# Changing a minibinder against a DUF3000 family protein

The target is a DUF3000 family protein from Scrofimicrobium, possibly a single domain of it.

Target sequence: MTIHEPPHDFVNALLSIRDANLPDGLLVKEVPAPGRLAPYAAAINLTTEAEQGDHPLAHSTFVLLYDPEQTDNWGGDLRLVGHVRTQIDQEMSADPVLVDMTWADFLTSLDEAGAHYESPLGTVTRELSQSFGGLELRASALNIELRCSWTPQSQIGNHYEAWANFILLTAGCGEDHPFGLEVRGD

Starting binder sequence: MDEDEPMDYKEMLEFGKEFAKENAKNGDPEDAQYIFFTAFHIFAPYIIMDEPISRKELREKVEKRLGL

The predicted pose of the binder on its target:
């Protein structure tokens, strides 16, 4: 009886996620992968410790997929899927460039972490929701949402760290990198 | 073989292969592969989160998932 070995690339990706150095300010929890997206999948929730109104500022899911039958569609055997929903205030909600900046910040976060990628796809959504009824906990909410996927072309741990930094950035918890400080000592 | 000691990731992989071989219906290779996938998805979170799980605990979880 022959059982095919687990894919080395997927196991190595799991190990790189385990060994990653995440920024402070996130609660991390493994969760079941959504749906049956691939023969091998793993999913992790990253949620800001910072809250507003009994809800985290940002809540996200990072999904790792491995499917060798999708190589032509993905441009590789691995695919990453990201989902984040972040509370925003009225000033941010009214900003005409918010949607474009959110996408640009996502890609920049990957670049800054050395997380090389191909075929990024995604949708950024500005969300206003209104609740009704005397027993409802929430009257209204303003959120920005990103749903994305991309094909990693480098170590998965760097993508996971980039995602974590991006989540904090969207929540206003990110570390600032003033231009001179990054190149201090030149 | 201590059923109560935590496994590392290599031991989890070996458990999955052994369990699938032992439990495949009529020794069917496709059923063995399906059982292995099920076991792998159950133990992969323990790799990612670096959480301990014993062979006994993992067997119980896989058996429950498969209805054994």
């Amino acid at each position: 009886m022959t059982i095919h070995e687990p894919p080395h690339d997927f196991v190595n990706a799991l190990l790189s996620i385990r060994d990653a150095n995440l920024p402070d300010g996130l609660l991390v929890k493994e969760v079941p992968a959504p749906g049956r997206l691939a023969p091998y999948a793993a999913a992790i929730n990253l949620t800001t410790e910072a809250e507003q109104g009994d809800h985290p500022l940002a809540h996200s899911t990072f999904v790792l997929l491995y499917d060798p039958e999708q190589t032509d569609n993905w441009g590789g055997d691995l695919r990453l899927v990201g989902h984040v929903r972040t509370q925003i205030d009225q000033e941010m909600s009214a900003d005409p460039v918010l949607v474009d900046m959110t996408w640009a910040d996502f890609l920049t976060s990957l670049d800054e972490a050395g997380a090389h990628y191909e075929s990024p796809l995604g949708t950024v959504t500005r969300e206003l929701s209104q609740s009704f009824g005397g027993l409802e906990l929430r009257a209204s909410a303003l959120n920005i949402e990103l749903r994305c996927s991309w094909t990693p072309q480098s170590q998965i741990g760097n993508h996971y760290e980039a995602w974590a930094n991006f989540i904090l950035l969207t929540a206003g918890c990110g570390e600032d990198h003033p231009f001179g400080l990054e190149v201090r000592g030149d | 073989m201590d059923e109560d000691e935590p496994m590392d990731y290599k031991e989890m992989l070996e458990f999955g292969k052994e369990f699938a071989k032992e439990n495949a219906k009529n020794g069917d290779p496709e059923d063995a592969q399906y059982i292995f996938f099920t076991a792998f998805h159950i133990f992969a979170p323990y790799i990612i989160m670096d959480e301990p799980i014993s062979r006994k605990e993992l067997r119980e979880k896989v058996e429950k998932r498969l209805g054994l």

All structures and binding outcomes here are computed predictions, not measurements.

## 1. What does H41N do to the starting binder?

Prediction: The predicted effect is negative. His41, in the binder's second helix, hydrogen-bonds to the backbone of target Pro39 and rests against Tyr40 and Ala41. Asparagine can also form hydrogen bonds, but this mutant has no reliable bound structure. The starting binder remains the reference, the best design so far, on which each mutant is built.

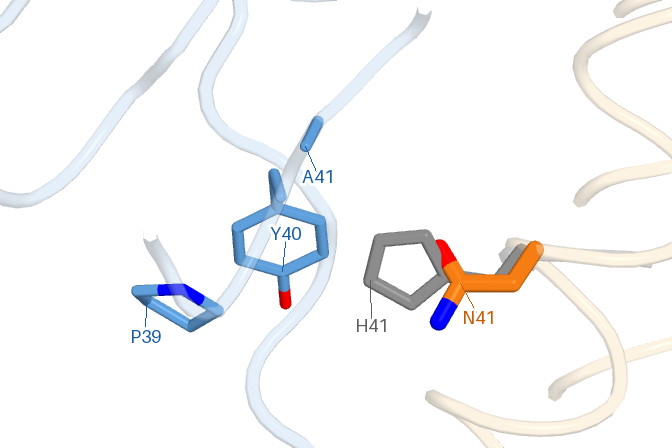
H41N near target Pro39, Tyr40 and Ala41, with the old side chain gray, the new one orange and target residues blue. Dashes in these pictures mark polar contacts in a single prediction; the text follows the consensus of the predictions, so the two can differ.

## 2. How does E22K affect binding?

Prediction: It is predicted to weaken binding and is dropped. Glu22, in the binder's first helix, has no steady target contact, so the contacts do not explain why reversing its charge leaves the pose uncertain.

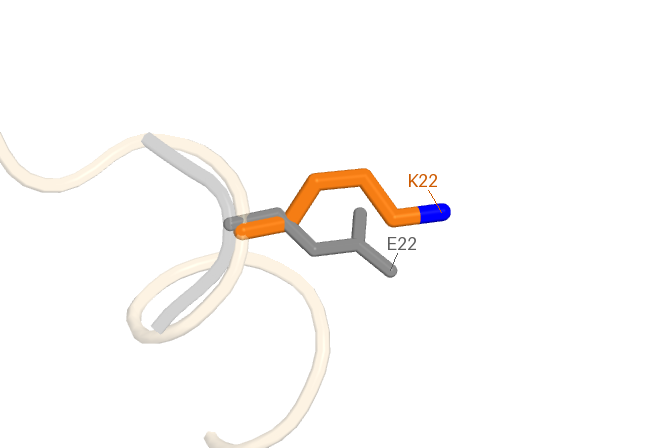
E22K, with no target residue close enough to draw.

## 3. What follows from L13V?

Prediction: A predicted loss, so the reference stands. Leu13, in the binder's first helix, lies against target Pro6, while the mutant cannot be placed with confidence. Valine is shorter and less suited to helices, which may compromise that contact.

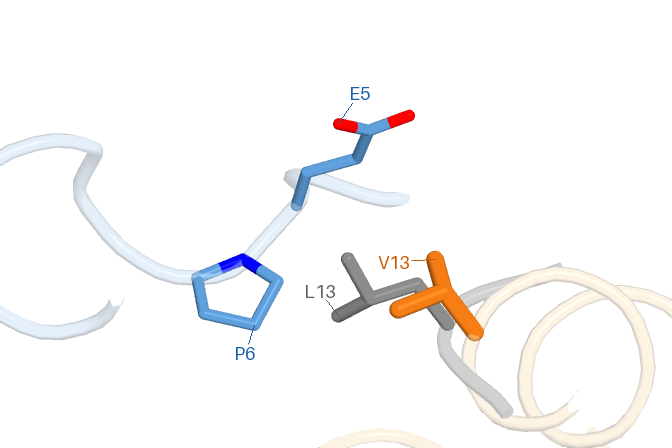
L13V beside target Glu5 and Pro6.

## 4. How do F40K and D50S fare together?

Prediction: The pair is inferior by the score and is discarded. Binder Phe40, in the second helix, nestles among target Pro6, Phe10, Leu14 and Tyr40, while binder Asp50, in the following loop, touches target Arg18. No dependable pose emerges. Putting a charge in a hydrophobic patch is a plausible cause, though neither change is tested alone.

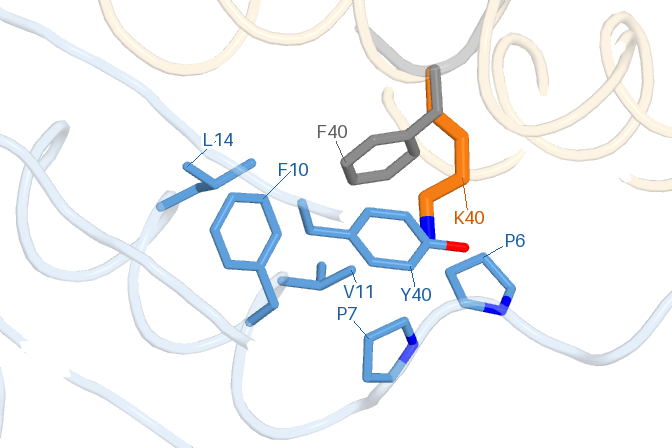
F40K, overlaid on the reference pose, with target Pro6, Pro7, Phe10, Val11, Leu14 and Tyr40.

## 5. What about P45H with M49Y?

Prediction: These changes are predicted to weaken binding and are not kept. Late in the binder's second helix, Pro45 meets target Glu30, and Met49 meets Val28 and Glu30. The mutant's placement is unclear; either bulky ring might fit poorly against this target strand.

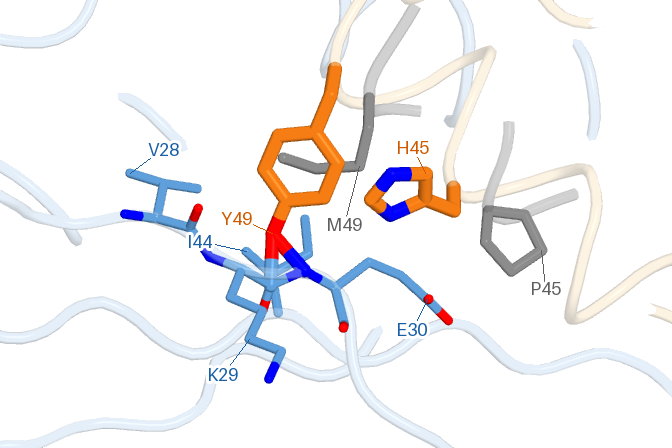
P45H and M49Y near target Val28, Lys29, Glu30 and Ile44.

## 6. What happens with A20L and M49E?

Prediction: The predicted effect is negative, leaving the reference unchanged. Ala20, in the binder's first helix, only grazes target Ile3, and binder Met49 lies against target Val28 and Glu30. With no trustworthy pose, the cause is open: leucine could crowd its neighbours, or the new glutamate could repel Glu30.

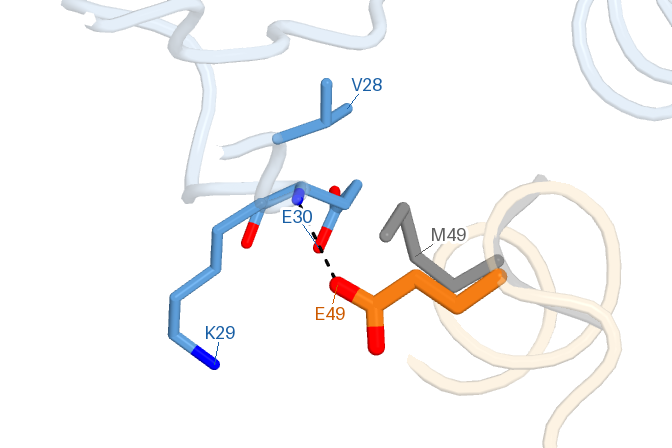
M49E near target Val28, Lys29 and Glu30.

## 7. How does A32P with F40L compare?

Prediction: It gives a predicted loss and is set aside. Ala32, early in the binder's second helix, touches target Met1 and Ile3, while binder Phe40 covers the hydrophobic patch. The mutant's position is unresolved. Proline might disturb the helix, or leucine might fill the patch less well than an aromatic ring.

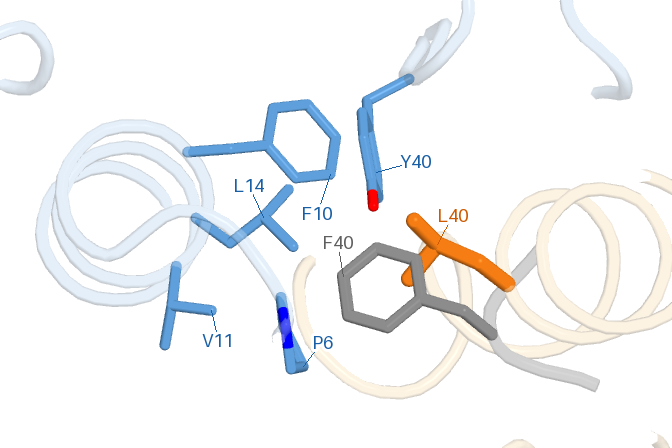
F40L among target Pro6, Phe10, Val11, Leu14 and Tyr40.

## 8. What do L13N and F37E do?

Prediction: The pair is predicted to strengthen binding and becomes the reference. Binder position 13 trades packing against target Pro6 for a hydrogen bond to Glu5. In the second helix, position 37 trades packing against target Pro39 and Tyr40 for a hydrogen bond to Tyr40. These sites evidently can accept polar groups, though the credit cannot be divided. Binder Tyr9 loses contact with target Leu15, as does binder Ile47 with target Leu14.

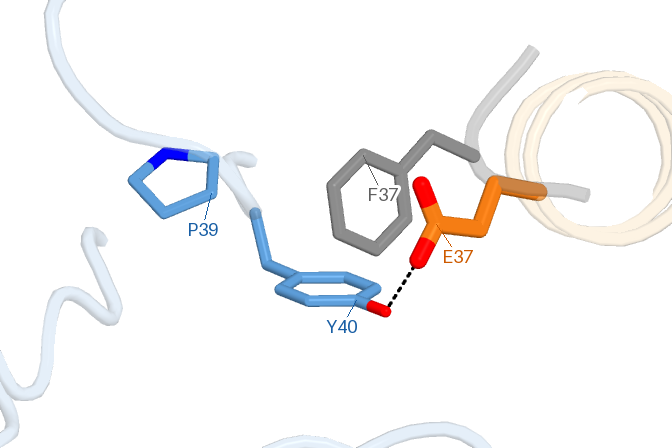
F37E beside target Pro39 and Tyr40.

## 9. What does H41N do in this reference?

Prediction: A large predicted gain, which is carried forward. Binder His41 hydrogen-bonds to the backbone of target Pro39 and touches Tyr40. Asn41 bonds to the backbones of both Pro39 and Ala41 and lies against Tyr40 and Ala41. Its compact amide, both donor and acceptor, seems to suit this strand edge.

Binder Glu37 also swaps its bond to target Tyr40 for a salt bridge with Arg36, and binder Tyr34 and Asn13 reach target Arg36 and Pro6, respectively. Binder Phe36 and Phe40 lose touch with target Glu5 and Val11. Because H41N was unfavorable in the starting binder, its benefit apparently depends on L13N, F37E or both.

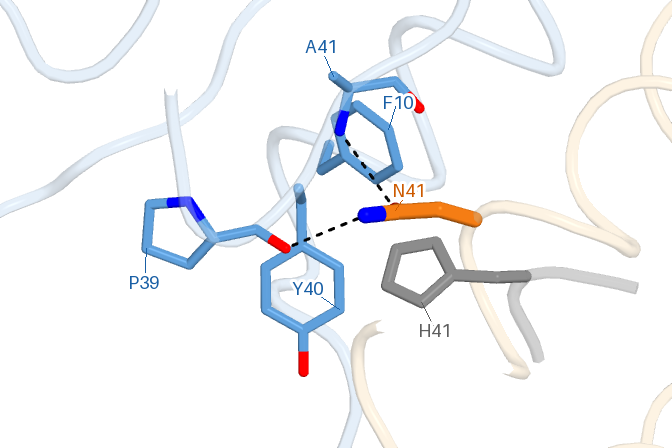
H41N with target Phe10, Pro39, Tyr40 and Ala41.

## 10. How does N41Y fare?

Prediction: It is far inferior by the score, so binder Asn41 stays. The mutant has no convincing pose. Tyrosine probably cannot reproduce the amide's bonds to the backbone of target Pro39 and Ala41, and may be too large for the space.

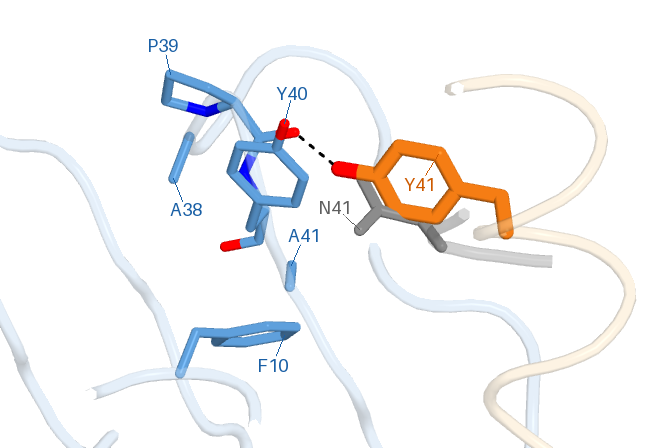
N41Y with target Phe10, Ala38, Pro39, Tyr40 and Ala41.

## 11. What does E22K do in this reference?

Prediction: The predicted effect is positive, and the mutant becomes the reference. Neither residue at binder position 22 steadily touches the target. Elsewhere, binder Ala44 gains contact with target Phe10, and binder Tyr46 with target Glu30. The effect is presumably indirect, and the contacts do not explain why the same change was unfavorable earlier.

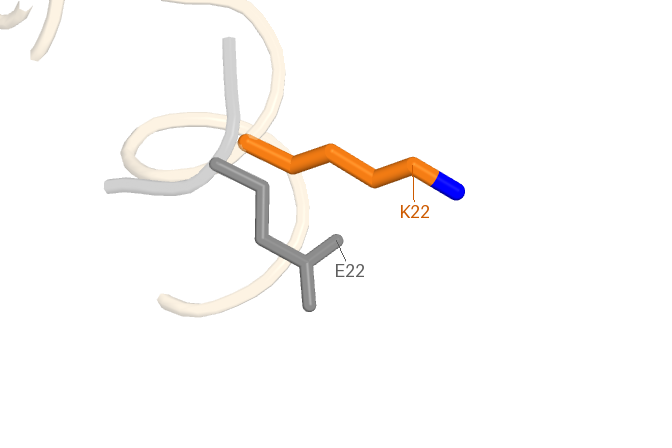
E22K, with no target residue near enough to show.

## 12. What is the effect of E37R?

Prediction: It is essentially neutral by the score, and binder Glu37 is retained. In this comparison, both glutamate and arginine lie against target Pro39 and Tyr40, suggesting that the sign of the charge matters little. The mutant loses the contacts of binder Asn13 with target Pro6 and binder Tyr34 with target Arg36.

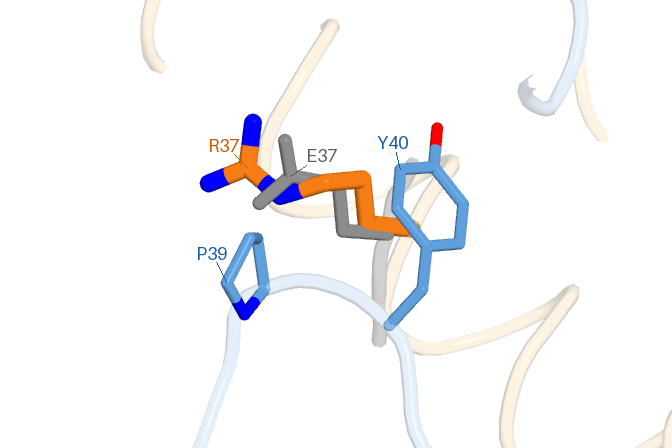
E37R beside target Pro39 and Tyr40.

## 13. What comes of A44E with P45M?

Prediction: A large predicted loss, and the reference holds. In the binder's second helix, Ala44 fits against target Phe10 and Leu14, and Pro45 touches target Glu30. The mutant lacks a credible pose. Forcing a larger, charged residue into alanine's hydrophobic niche is the likelier problem, although the changes are not separated here.

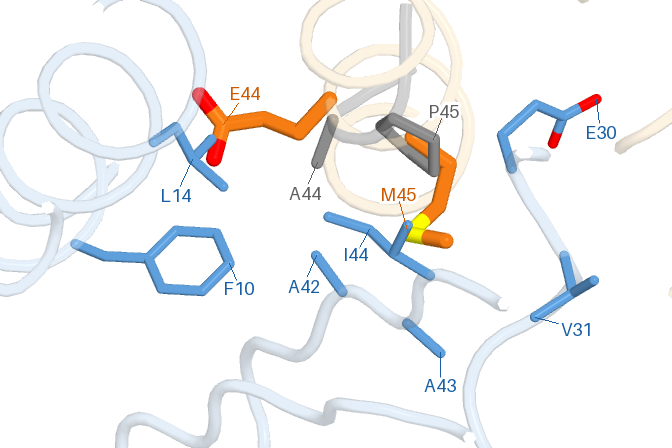
A44E and P45M, overlaid on the reference pose, with target Phe10, Leu14, Glu30, Val31, Ala42, Ala43 and Ile44.

## 14. How does Q33F affect binding?

Prediction: It is predicted to weaken binding greatly and is dropped. Gln33, in the binder's second helix, lies against target His4 and hydrogen-bonds to its backbone. A phenylalanine side chain cannot make that bond, which may be why no firm pose is found.

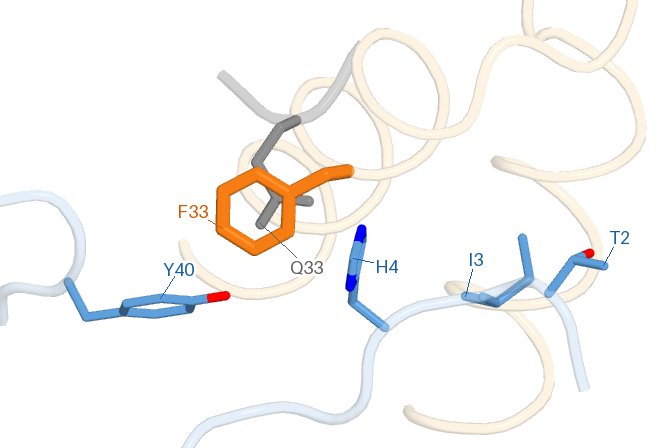
Q33F near target Thr2, Ile3, His4 and Tyr40.

## 15. What about Q33I with F40Y?

Prediction: The predicted effect is strongly negative, so neither change is kept. Binder Ile33 touches target Met1 in place of glutamine's bond to His4. Binder Tyr40 keeps the contacts Phe40 had with target Pro6, Phe10 and Tyr40, but loses Val11 and Leu14. Binder Lys21 also parts from target Met1 and Ile3, and binder Ala32 from Met1. The missing bond echoes Q33F, though a hydroxyl in the hydrophobic patch may contribute.

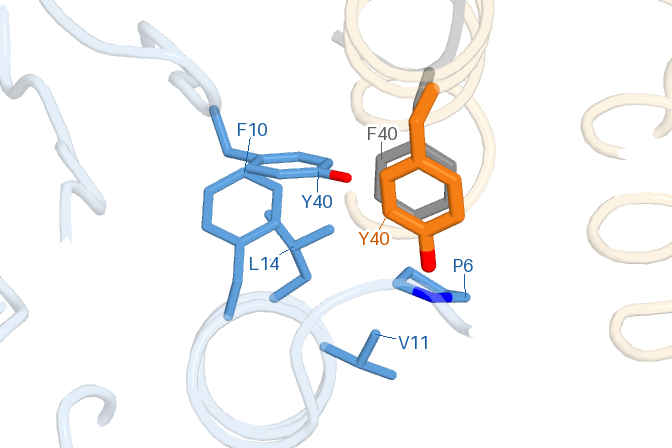
F40Y among target Pro6, Phe10, Val11, Leu14 and Tyr40.

## 16. How do N13L and P45M fare together?

Prediction: The mutant is superior by the score and becomes the reference. Binder Leu13 touches target Pro6, as Asn13 did. Binder Met45 extends proline's contact with target Glu30 to Val31 and Pro32, so its flexible length plausibly helps, though it is not tested alone. Its presence here also points to A44E as the trouble in mutant 13.

Binder Lys17 and Phe36 gain contact with target Glu5, and binder Ile48 with target Glu30. Binder Ala44, Tyr46 and Met49 lose target Phe10, Glu30 and Val28, respectively.

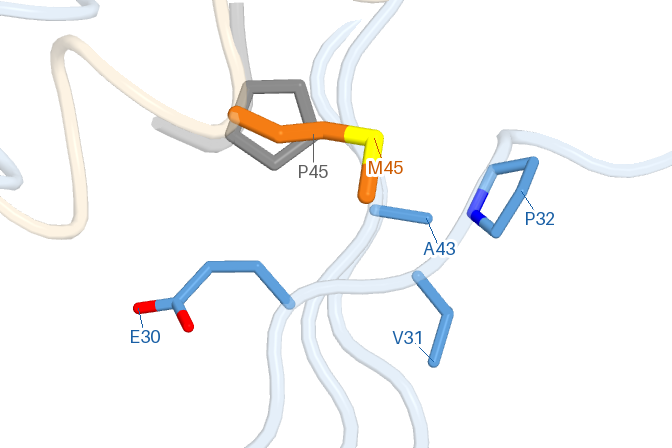
P45M with target Glu30, Val31, Pro32 and Ala43.

## 17. What do L13S and M45V do?

Prediction: They are predicted to weaken binding and are not adopted. Binder Ser13 hydrogen-bonds to target Glu5 instead of packing against Pro6, and binder Lys17 and Phe36 lose their packing against Glu5. Binder Val45 still touches target Glu30 but no longer Val31 or Pro32. Either shorter side chain could account for the loss.

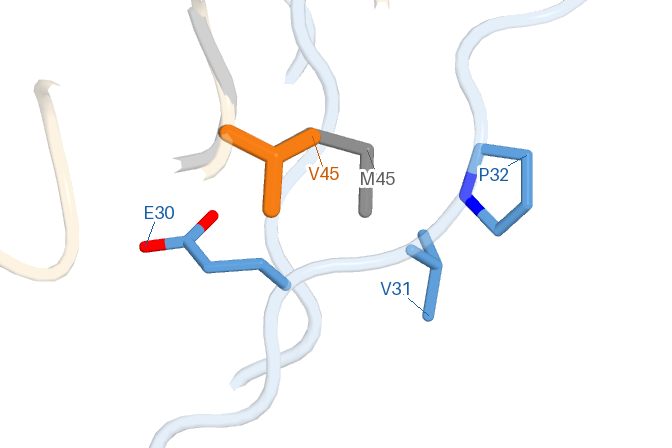
M45V beside target Glu30, Val31 and Pro32.

## Which design is best overall?

Mutant 16 is far superior to the starting binder by the score and has a confidently modelled interface. It carries E22K, F37E, H41N and P45M, with position 13 back to leucine.

Final binder sequence: MDEDEPMDYKEMLEFGKEFAKKNAKNGDPEDAQYIFETAFNIFAMYIIMDEPISRKELREKVEKRLGL

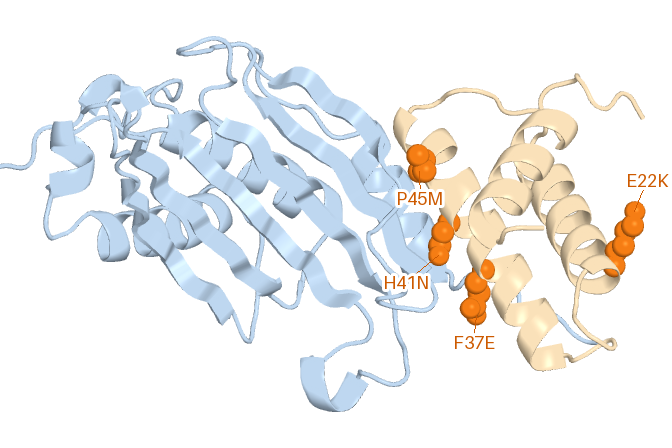
The final complex, with the target pale blue, the binder pale orange and side chains that differ from the start as orange spheres.

## What does this target want from a binder?

The predictions favor a hydrophobic core supplied by the binder's second helix. Phe40 covers target Pro6, Phe10, Val11, Leu14 and Tyr40, while small Ala44, with Ile47 and Ile48, gathers around target Leu14. A long, flexible side chain such as Met45 reaches along target Glu30 to Pro32.

Around this core, they favor amides that bond to the target's backbone: binder Gln33 to His4, and binder Asn41 to Pro39 and Ala41. From the first helix, Leu13 rests on target Pro6 and Lys17 forms a salt bridge with target Glu5. Binder Glu37 pairs with target Arg36 in the final model, but arginine did about as well when tried there.

The predictions argue against nonpolar residues at binder position 33, tyrosine at 41 and valine at 13. On the weaker evidence of paired changes, they also disfavor replacing Phe40 or Met49, or putting a charge at 44. Finally, context matters: H41N and E22K are both unfavorable in the starting binder, yet give predicted gains after other positions change.